The target is an HPr family phosphocarrier protein from Marinococcus.

Target sequence: MREVIVNIDSKQTISELSNLLQPFKAEVYLRKASEGNVQEINLKSFLGLVSTRLENGERVYLLAEGEDKEKALDAVEEYLS

Starting minibinder sequence: NSLRLEKEAIRETFIEALEFLQNFRADPRVTEEEKRTIDGFIAELASIQKDFIQGTASLDEIFERLRRLTRRMLRFKEEFDRRNQ

Predicted structure:
Amino acid sequence: MREVIVNIDSKQTISELSNLLQPFKAEVYLRKASEGNVQEINLKSFLGLVSTRLENGERVYLLAEGEDKEKALDAVEEYLS
Amino acid sequence: NSLRLEKEAIRETFIEALEFLQNFRADPRVTEEEKRTIDGFIAELASIQKDFIQGTASLDEIFERLRRLTRRMLRFKEEFDRRNQ
């Protein structure tokens, strides 16, 4: 599990994350606090991505499952930082 | 360009959302009352799609409406799953 403070300057985050993750086999999840609960979203799903709004300064946690999970986490962490 | 990418993301979201709702509705454990709620989500999705196709709402408005709808329908599914574990 990796902790990231969101710092992005793009308005096409959904499309860019989807494209970034396409070459990886790992499933990648993001957890954040939302409305007094924990929201977990699958970053490879447009439905998941649209359901949340990432704001700069937010603390989020990245998890992954799969053979190439560390490389996938590296890529997402770099994009979100 | 960014406009093309935004429109593509919106189109993919419509596809995934409708598939999600239809599959959810088809679950034999879903009650008639829950089907009415799911049908409400489908109607909202169709309304957003109409405005997207006709260009009567900005893309920012379309995204925000999709965000609110998708959050409500996913939360409803989560509550359903919890009751039916």
């Amino acid at each position: 599990m990796r902790e990231v403070i969101v710092n992005i300057d793009s308005k096409q985050t959904i499309s860019e994350l989807s494209n970034l993750l396409q070459p990886f086999k790992a499933e990648v999840y993001l957890r954040k606090a939302s409305e007094g609960n924990v929201q977990e979203i699958n970053l490879k799903s447009f439905l998941g991505l649209v359901s949340t709004r990432l704001e700069n300064g937010e603390r989020v946690y990245l998890l992954a499952e799969g053979e190439d999970k560390e490389k996938a986490l590296d890529a997402v962490e770099e994009y979100l930082s | 360009n960014s406009l093309r990418l935004e429109k593509e993301a919106i189109r993919e979201t419509f596809i995934e959302a409708l598939e999600f709702l239809q599959n959810f509705r088809a679950d034999p454990r879903v009650t008639e009352e829950e089907k009415r709620t799911i049908d409400g989500f489908i109607a909202e999705l169709a309304s957003i799609q109409k405005d997207f196709i006709q260009g009567t709402a900005s893309l920012d408005e379309i995204f925000e409406r999709l965000r609110r709808l998708t959050r409500r329908m996913l939360r409803f599914k989560e509550e359903f799953d919890r009751r039916n574990q």

All structures and binding outcomes described here were predicted by computation, and none has been measured.

## Step 1: Ala17Lys

Ala17Lys, in the binder's first helix, was far inferior by the score to the starting design, which remained the template. Alanine had only grazed target Leu47, and with lysine the binder could not be placed reliably. A long, charged side chain probably fitted poorly beside that leucine.

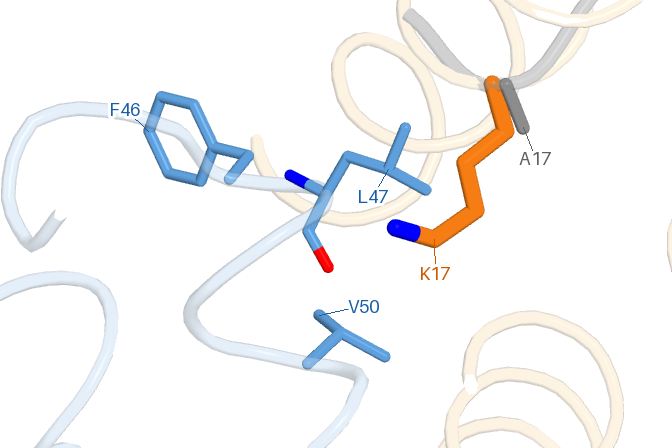
Ala17Lys is overlaid on the template's pose near target Phe46, Leu47 and Val50, with the old side chain gray, the new one orange and target residues blue. Here and below, any dashes link polar atoms that lie close in one sampled model; a bond that most other predictions lack is treated as absent in the text.

## Step 2: Leu5Thr, Phe63Asn, Met73Leu

Together, Leu5Thr, Phe63Asn and Met73Leu were far inferior by the score. Leu5, in the binder's N-terminal loop, had made a backbone hydrogen bond to target Ser15, while third-helix Phe63 and Met73 had rested on target Ile14 and Leu47, respectively. No dependable binding mode emerged. Lost hydrophobic contact was a plausible cause, but no single change could be blamed.

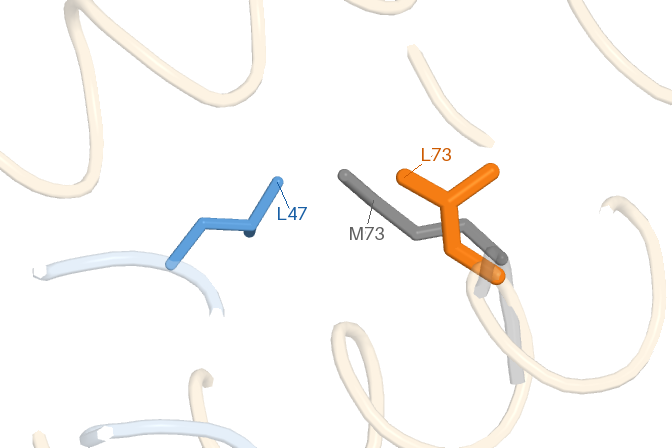
Met73Leu is overlaid on the template's pose beside target Leu47.

## Step 3: Asn1Ser

Asn1Ser left the score essentially level and was not kept. Neither residue made a lasting contact with the target, suggesting that the binder's tip contributed little in this pose.

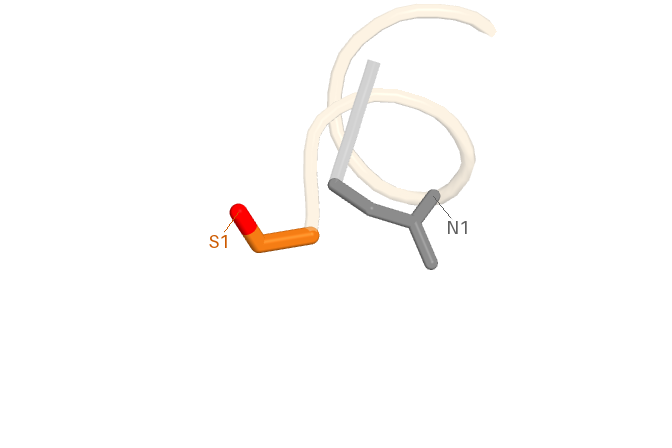
Asn1Ser is shown with no target residue near enough to draw.

## Step 4: Ala9Leu

Ala9Leu, in the first helix, was comparable to the template by the score and was not adopted. Alanine had touched target Phe46, and leucine also reached target Ile14, Ser15 and Val50. Losses elsewhere may have offset this: binder Phe63 left target Ile14, and binder Glu16 lost its hydrogen bond to the backbone of target Leu47.

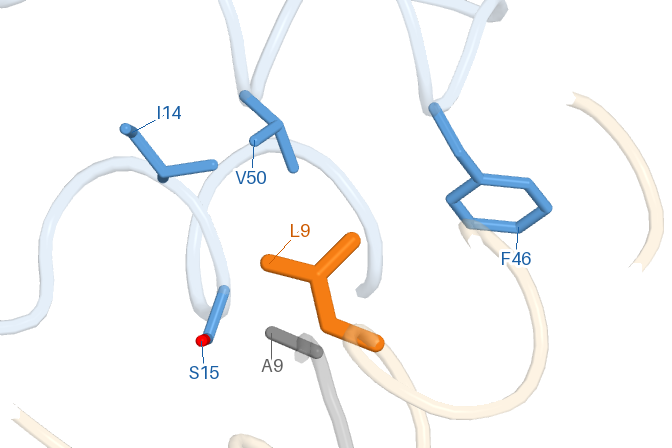
Ala9Leu is shown with target Ile14, Ser15, Phe46 and Val50.

## Step 5: Glu16Asp

By the score, Glu16Asp was far inferior. This first-helix glutamate had hydrogen-bonded to target Ser45 and the backbone of target Phe46 and Leu47, at the start of a helix, where exposed amides suit a carboxylate. Aspartate gave no reliable pose. It carries the same charge but is one carbon shorter, so reach probably mattered.

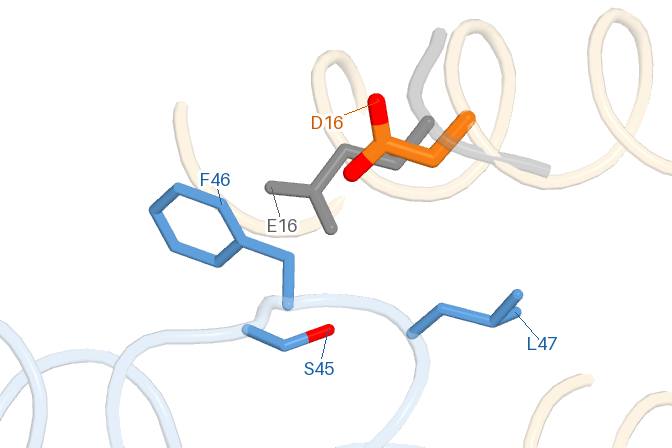
Glu16Asp is shown with target Ser45, Phe46 and Leu47.

## Step 6: Phe63Lys

Phe63Lys proved far inferior by the score. The ring had lain against target Ile14, and the lysine variant had no convincing placement. Like the asparagine in step 2, lysine put a polar group where the target apparently favored a hydrophobic one.

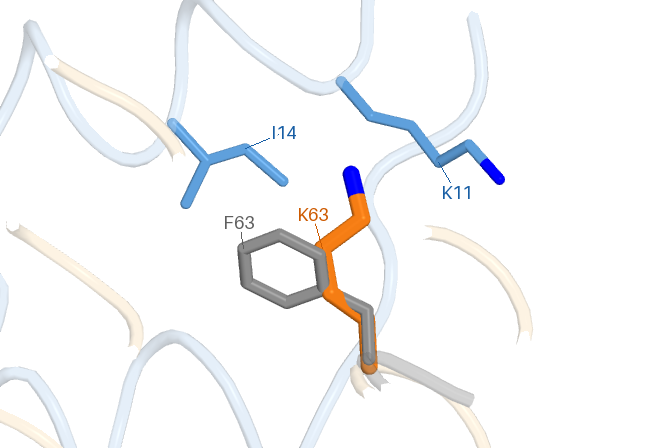
Phe63Lys is shown with target Lys11 and Ile14.

## Step 7: Glu12Asp

Glu12Asp, in the first helix, was far superior by the score and became the template. Glutamate had leaned on target Phe46, whereas aspartate had no steady partner, and the binder shifted. Its Asn1 now met target Asp9 and Ser10 and paired backbones with target Asn56, while its Glu16 lost hydrogen bonds to target Ser45 and Phe46. The benefit seemed to come from the new pose and its engaged N-terminal loop, though the contacts did not show why a shorter acid caused the shift.

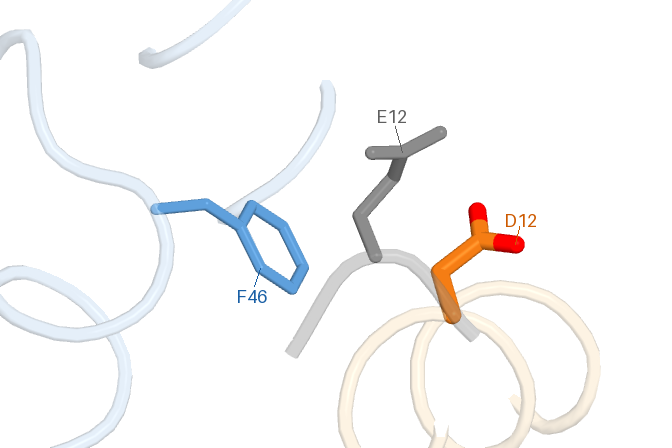
Glu12Asp is shown beside target Phe46.

## Step 8: Arg67Gln

Arg67Gln, in the third helix, was inferior by the score to the new template. Arginine had stretched along target Ser51, Thr52 and Arg53. Glutamine hydrogen-bonded to target Arg53 and the backbone of target Val50 and Thr52, but binder Ser2 left target Glu55 and binder Leu3 lost its backbone bond to target Leu54. The new bonds apparently did not repay the loosening of the loop.

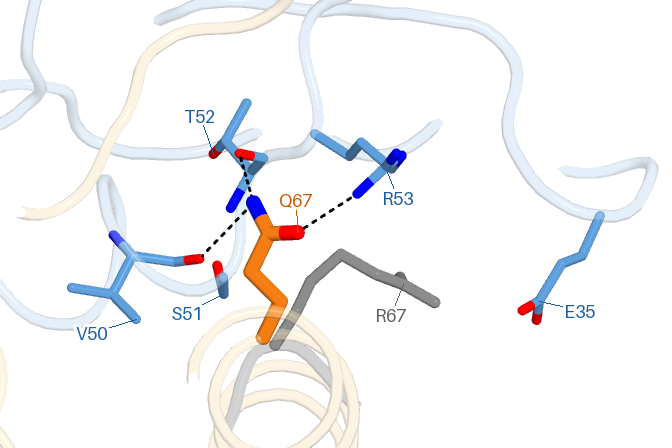
Arg67Gln is shown with target Glu35, Val50, Ser51, Thr52 and Arg53.

## Step 9: Thr70Ala

The third-helix change Thr70Ala was inferior by the score. Alanine still touched target Ser51 but lacked the hydroxyl that had bonded to that residue's backbone. The same loop contacts disappeared as in step 8, so the cost could have been local, distant or both.

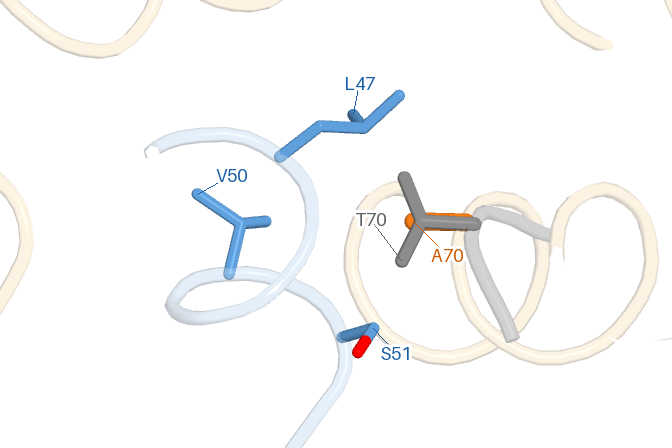
Thr70Ala is shown with target Leu47, Val50 and Ser51.

## Step 10: Ser2Tyr, Glu6Asp, Glu32Ala

Ser2Tyr, Glu6Asp and Glu32Ala together scored on a par with the template and were not retained. In the loop, Tyr2 kept serine's contact with target Glu55 and added target Arg53. Binder Asp6 stayed against target Thr13 and gained hydrogen bonds to target Ser15. Position 32, in the second helix, remained off the interface. The extra contacts brought no net gain in predicted binding.

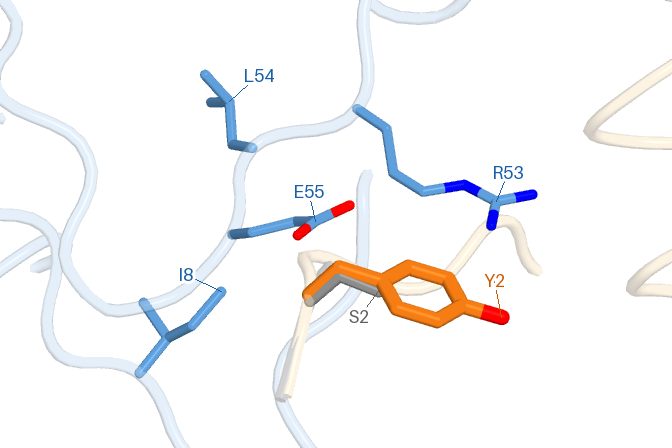
Ser2Tyr is shown with target Ile8, Arg53, Leu54 and Glu55.

## Step 11: Leu3Ile, Arg4His, Phe63Leu

The combination of Leu3Ile, Arg4His and Phe63Leu was far inferior by the score. Isoleucine preserved most of leucine's contacts, including target Ile8, Ile14 and Leu54. Histidine lost arginine's hydrogen bond to target Ser10 and its backbone pairing with target Gln12. Binder Leu63 no longer reached target Ile14, Val50 or Arg53, which the ring had covered. Hydrophobicity alone may not have sufficed at position 63, although the loop changes could also have been responsible.

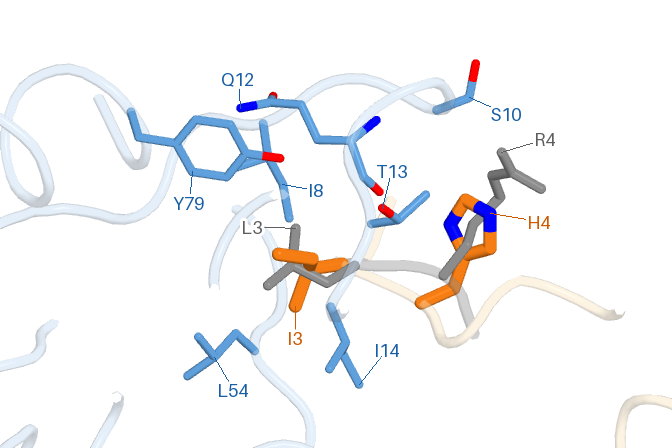
Leu3Ile and Arg4His are shown with target Ile8, Ser10, Gln12, Thr13, Ile14, Leu54 and Tyr79.

## Step 12: Glu6Asp, Thr13Phe, Gln54Glu

With Glu6Asp, Thr13Phe and Gln54Glu, the design was superior by the score, and all three entered the template. Binder Asp6 added hydrogen bonds to target Ser15 and the backbone of target Ile14 and Ser15, another helix start suited to an acid. In the first helix, Thr13 had touched only target Val50, whereas phenylalanine spanned the hydrophobic patch of target Phe46, Leu47 and Val50. Second-helix position 54 made no steady contact either way. Since Asp6 had also appeared in the neutral step 10, Phe13 was a plausible contributor, but it was never tested alone.

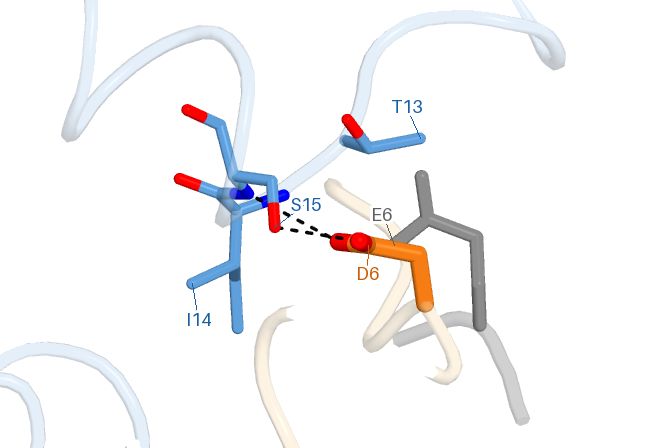
Glu6Asp is shown with target Thr13, Ile14 and Ser15.

## Step 13: Asp12Glu, Ala17Gly, Arg71Phe

Asp12Glu, Ala17Gly and Arg71Phe gave a design far inferior by the score. Third-helix Arg71 had formed a salt bridge with target Glu35 and a hydrogen bond to target Gln39, and phenylalanine found no partner. Binder position 12 still touched target Phe46, and position 17 still skimmed target Leu47. The lost polar bonds, glycine's tendency to weaken helices and the reversal of step 7 could each have contributed.

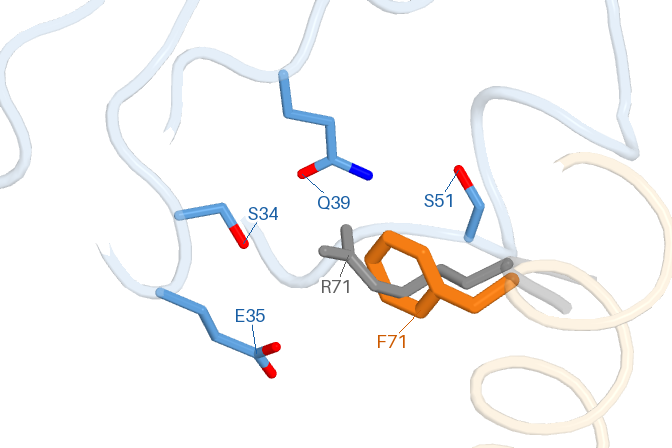
Arg71Phe is shown with target Ser34, Glu35, Gln39 and Ser51.

## Step 14: Leu3Ser

Leu3Ser was far inferior to the template by the score. Leucine had nestled among target Ile8, Gln12, Thr13, Ile14 and Leu54, pairing backbones with the last. Serine left the binder without a trustworthy pose, suggesting that the loop needed a hydrophobic anchor here.

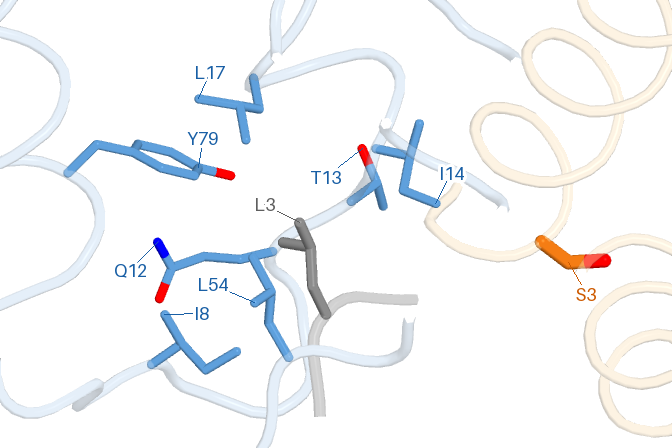
Leu3Ser is overlaid on the template's pose among target Ile8, Gln12, Thr13, Ile14, Leu17, Leu54 and Tyr79.

## Step 15: Asn1Ser

Asn1Ser, now at an engaged N-terminus, made no appreciable difference by the score, and asparagine stayed. Serine gave up contact with target Ser10 but kept target Asp9 and the backbone bond to target Asn56. That bond requires no particular side chain, which may explain the tolerance.

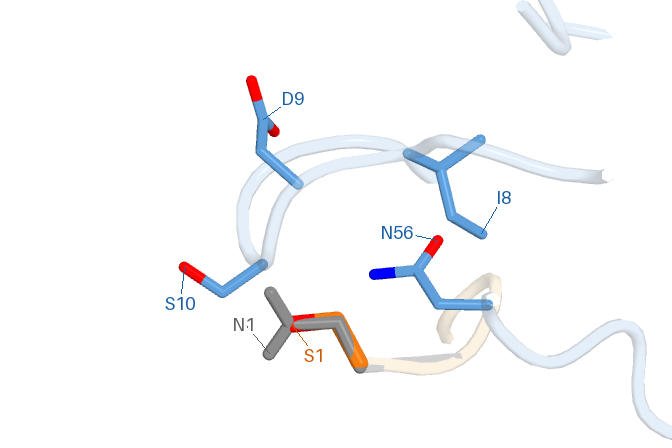
Asn1Ser is shown with target Ile8, Asp9, Ser10 and Asn56.

## Step 16: Leu66Gly

By the score, Leu66Gly was inferior. Both residues only brushed target Val50, but binder Phe13 lost contact with target Phe46. Glycine may have destabilized the third helix or removed internal support for that ring.

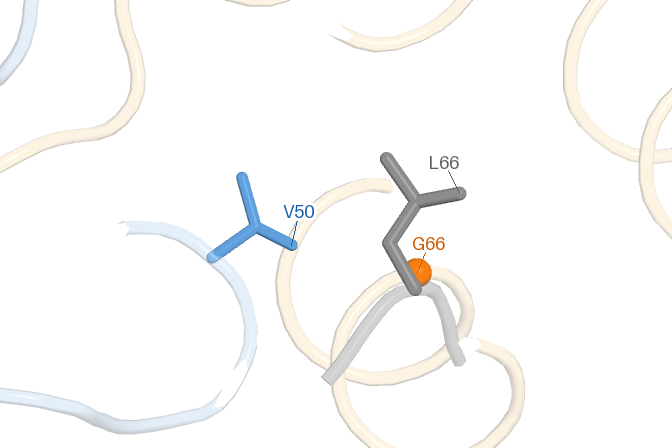
Leu66Gly is shown beside target Val50.

## Step 17: Ala17Val

Ala17Val came out far inferior by the score. Valine made fuller contact with target Leu47, yet binder Ser2 and Leu3 lost packing against target Glu55 and Leu54, respectively, and binder Asp6 lost its bond to target Ile14. Added bulk may have nudged the binder out of position. With the lysine and glycine variants, this suggested a need for a small, helix-favoring residue.

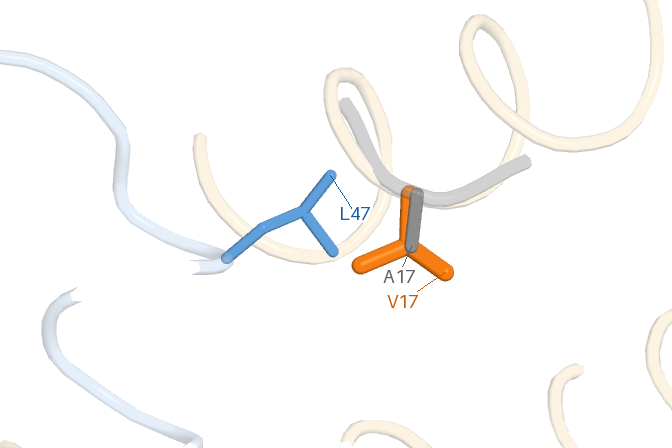
Ala17Val is shown beside target Leu47.

## Step 18: Gln49Tyr

Gln49Tyr, in the second helix, was superior by the score and was carried forward. Neither residue had a steady contact with the target, so the contacts did not explain the gain.

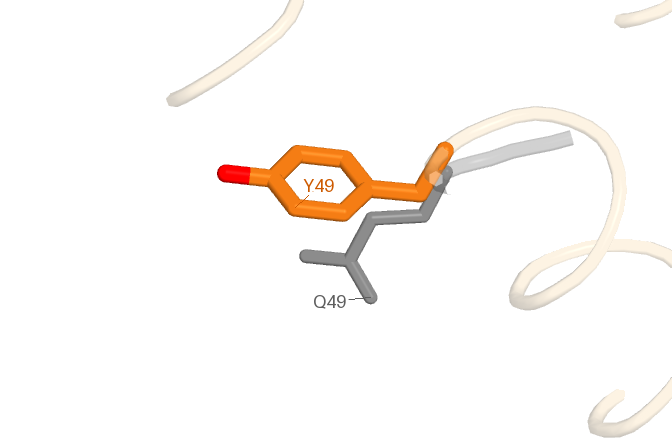
Gln49Tyr is shown with no target residue near enough to draw.

## Step 19: Ser2Arg, Asp6Ser, Met73Trp

Ser2Arg, Asp6Ser and Met73Trp were jointly far inferior by the score. Binder Ser2 had touched target Glu55, binder Asp6 had bonded to target Ile14 and Ser15, and binder Met73 had just reached target Leu47. The variant could not be positioned with confidence. Loss of the carboxylate or crowding by the larger side chains was plausible, but the effects were not separated.

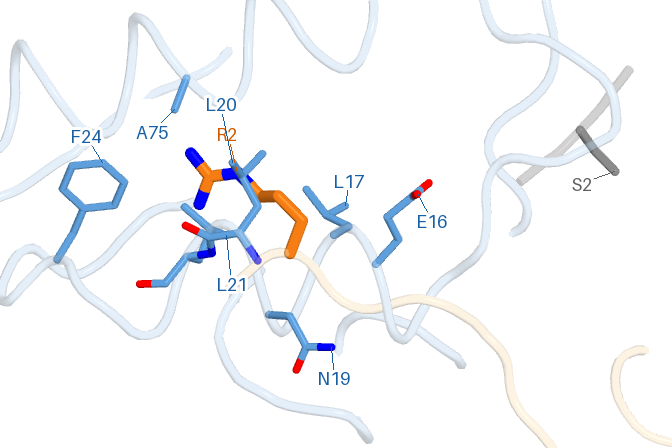
Ser2Arg is overlaid on the template's pose, with target Glu16, Leu17, Asn19, Leu20, Leu21, Phe24 and Ala75 drawn.

## What the predictions favored

The best design came from step 18 and carried Glu6Asp, Glu12Asp, Thr13Phe, Gln49Tyr and Gln54Glu. It was far superior to the start by the score, and its interface was predicted with confidence.

Final sequence: NSLRLDKEAIRDFFIEALEFLQNFRADPRVTEEEKRTIDGFIAELASIYKDFIEGTASLDEIFERLRRLTRRMLRFKEEFDRRNQ

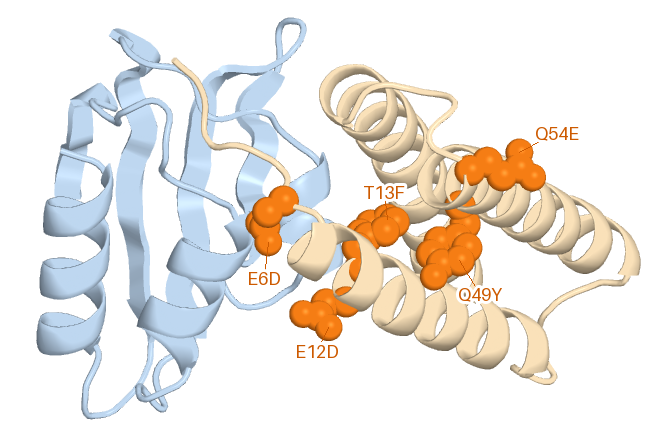
The final complex is shown with the target pale blue, the binder pale orange and the side chains that differ from the start as orange spheres.

The predictions favored an N-terminal loop that paired backbones with target Gln12, Ile14, Leu54 and Asn56, anchored by the binder's hydrophobic Leu3. They also favored aromatic cover for the target's hydrophobic surface, with binder Phe13 over target Phe46, Leu47 and Val50, and binder Phe63 over target Ile14 and Val50.

Acids met two target helix starts: binder Asp6 at target Ile14 and Ser15, and the longer binder Glu16 at target Ser45 through Leu47, its bonds restored in the final design. On the third helix, Arg67 and Arg71 formed salt bridges with target Glu35, and threonine was preferred to alanine at position 70. The binder also did best with the shorter acid at 12, alanine at 17, leucine at 66 and, for unclear reasons, tyrosine at 49. Evidence for positions 6, 13 and 71 came only from combined changes.

The predictions argued against polar residues at binder positions 3 and 63, a shorter acid at 16, extra bulk at 17 and glycine in the contacting helices. They also disfavored changes that added a local contact while loosening the N-terminal loop.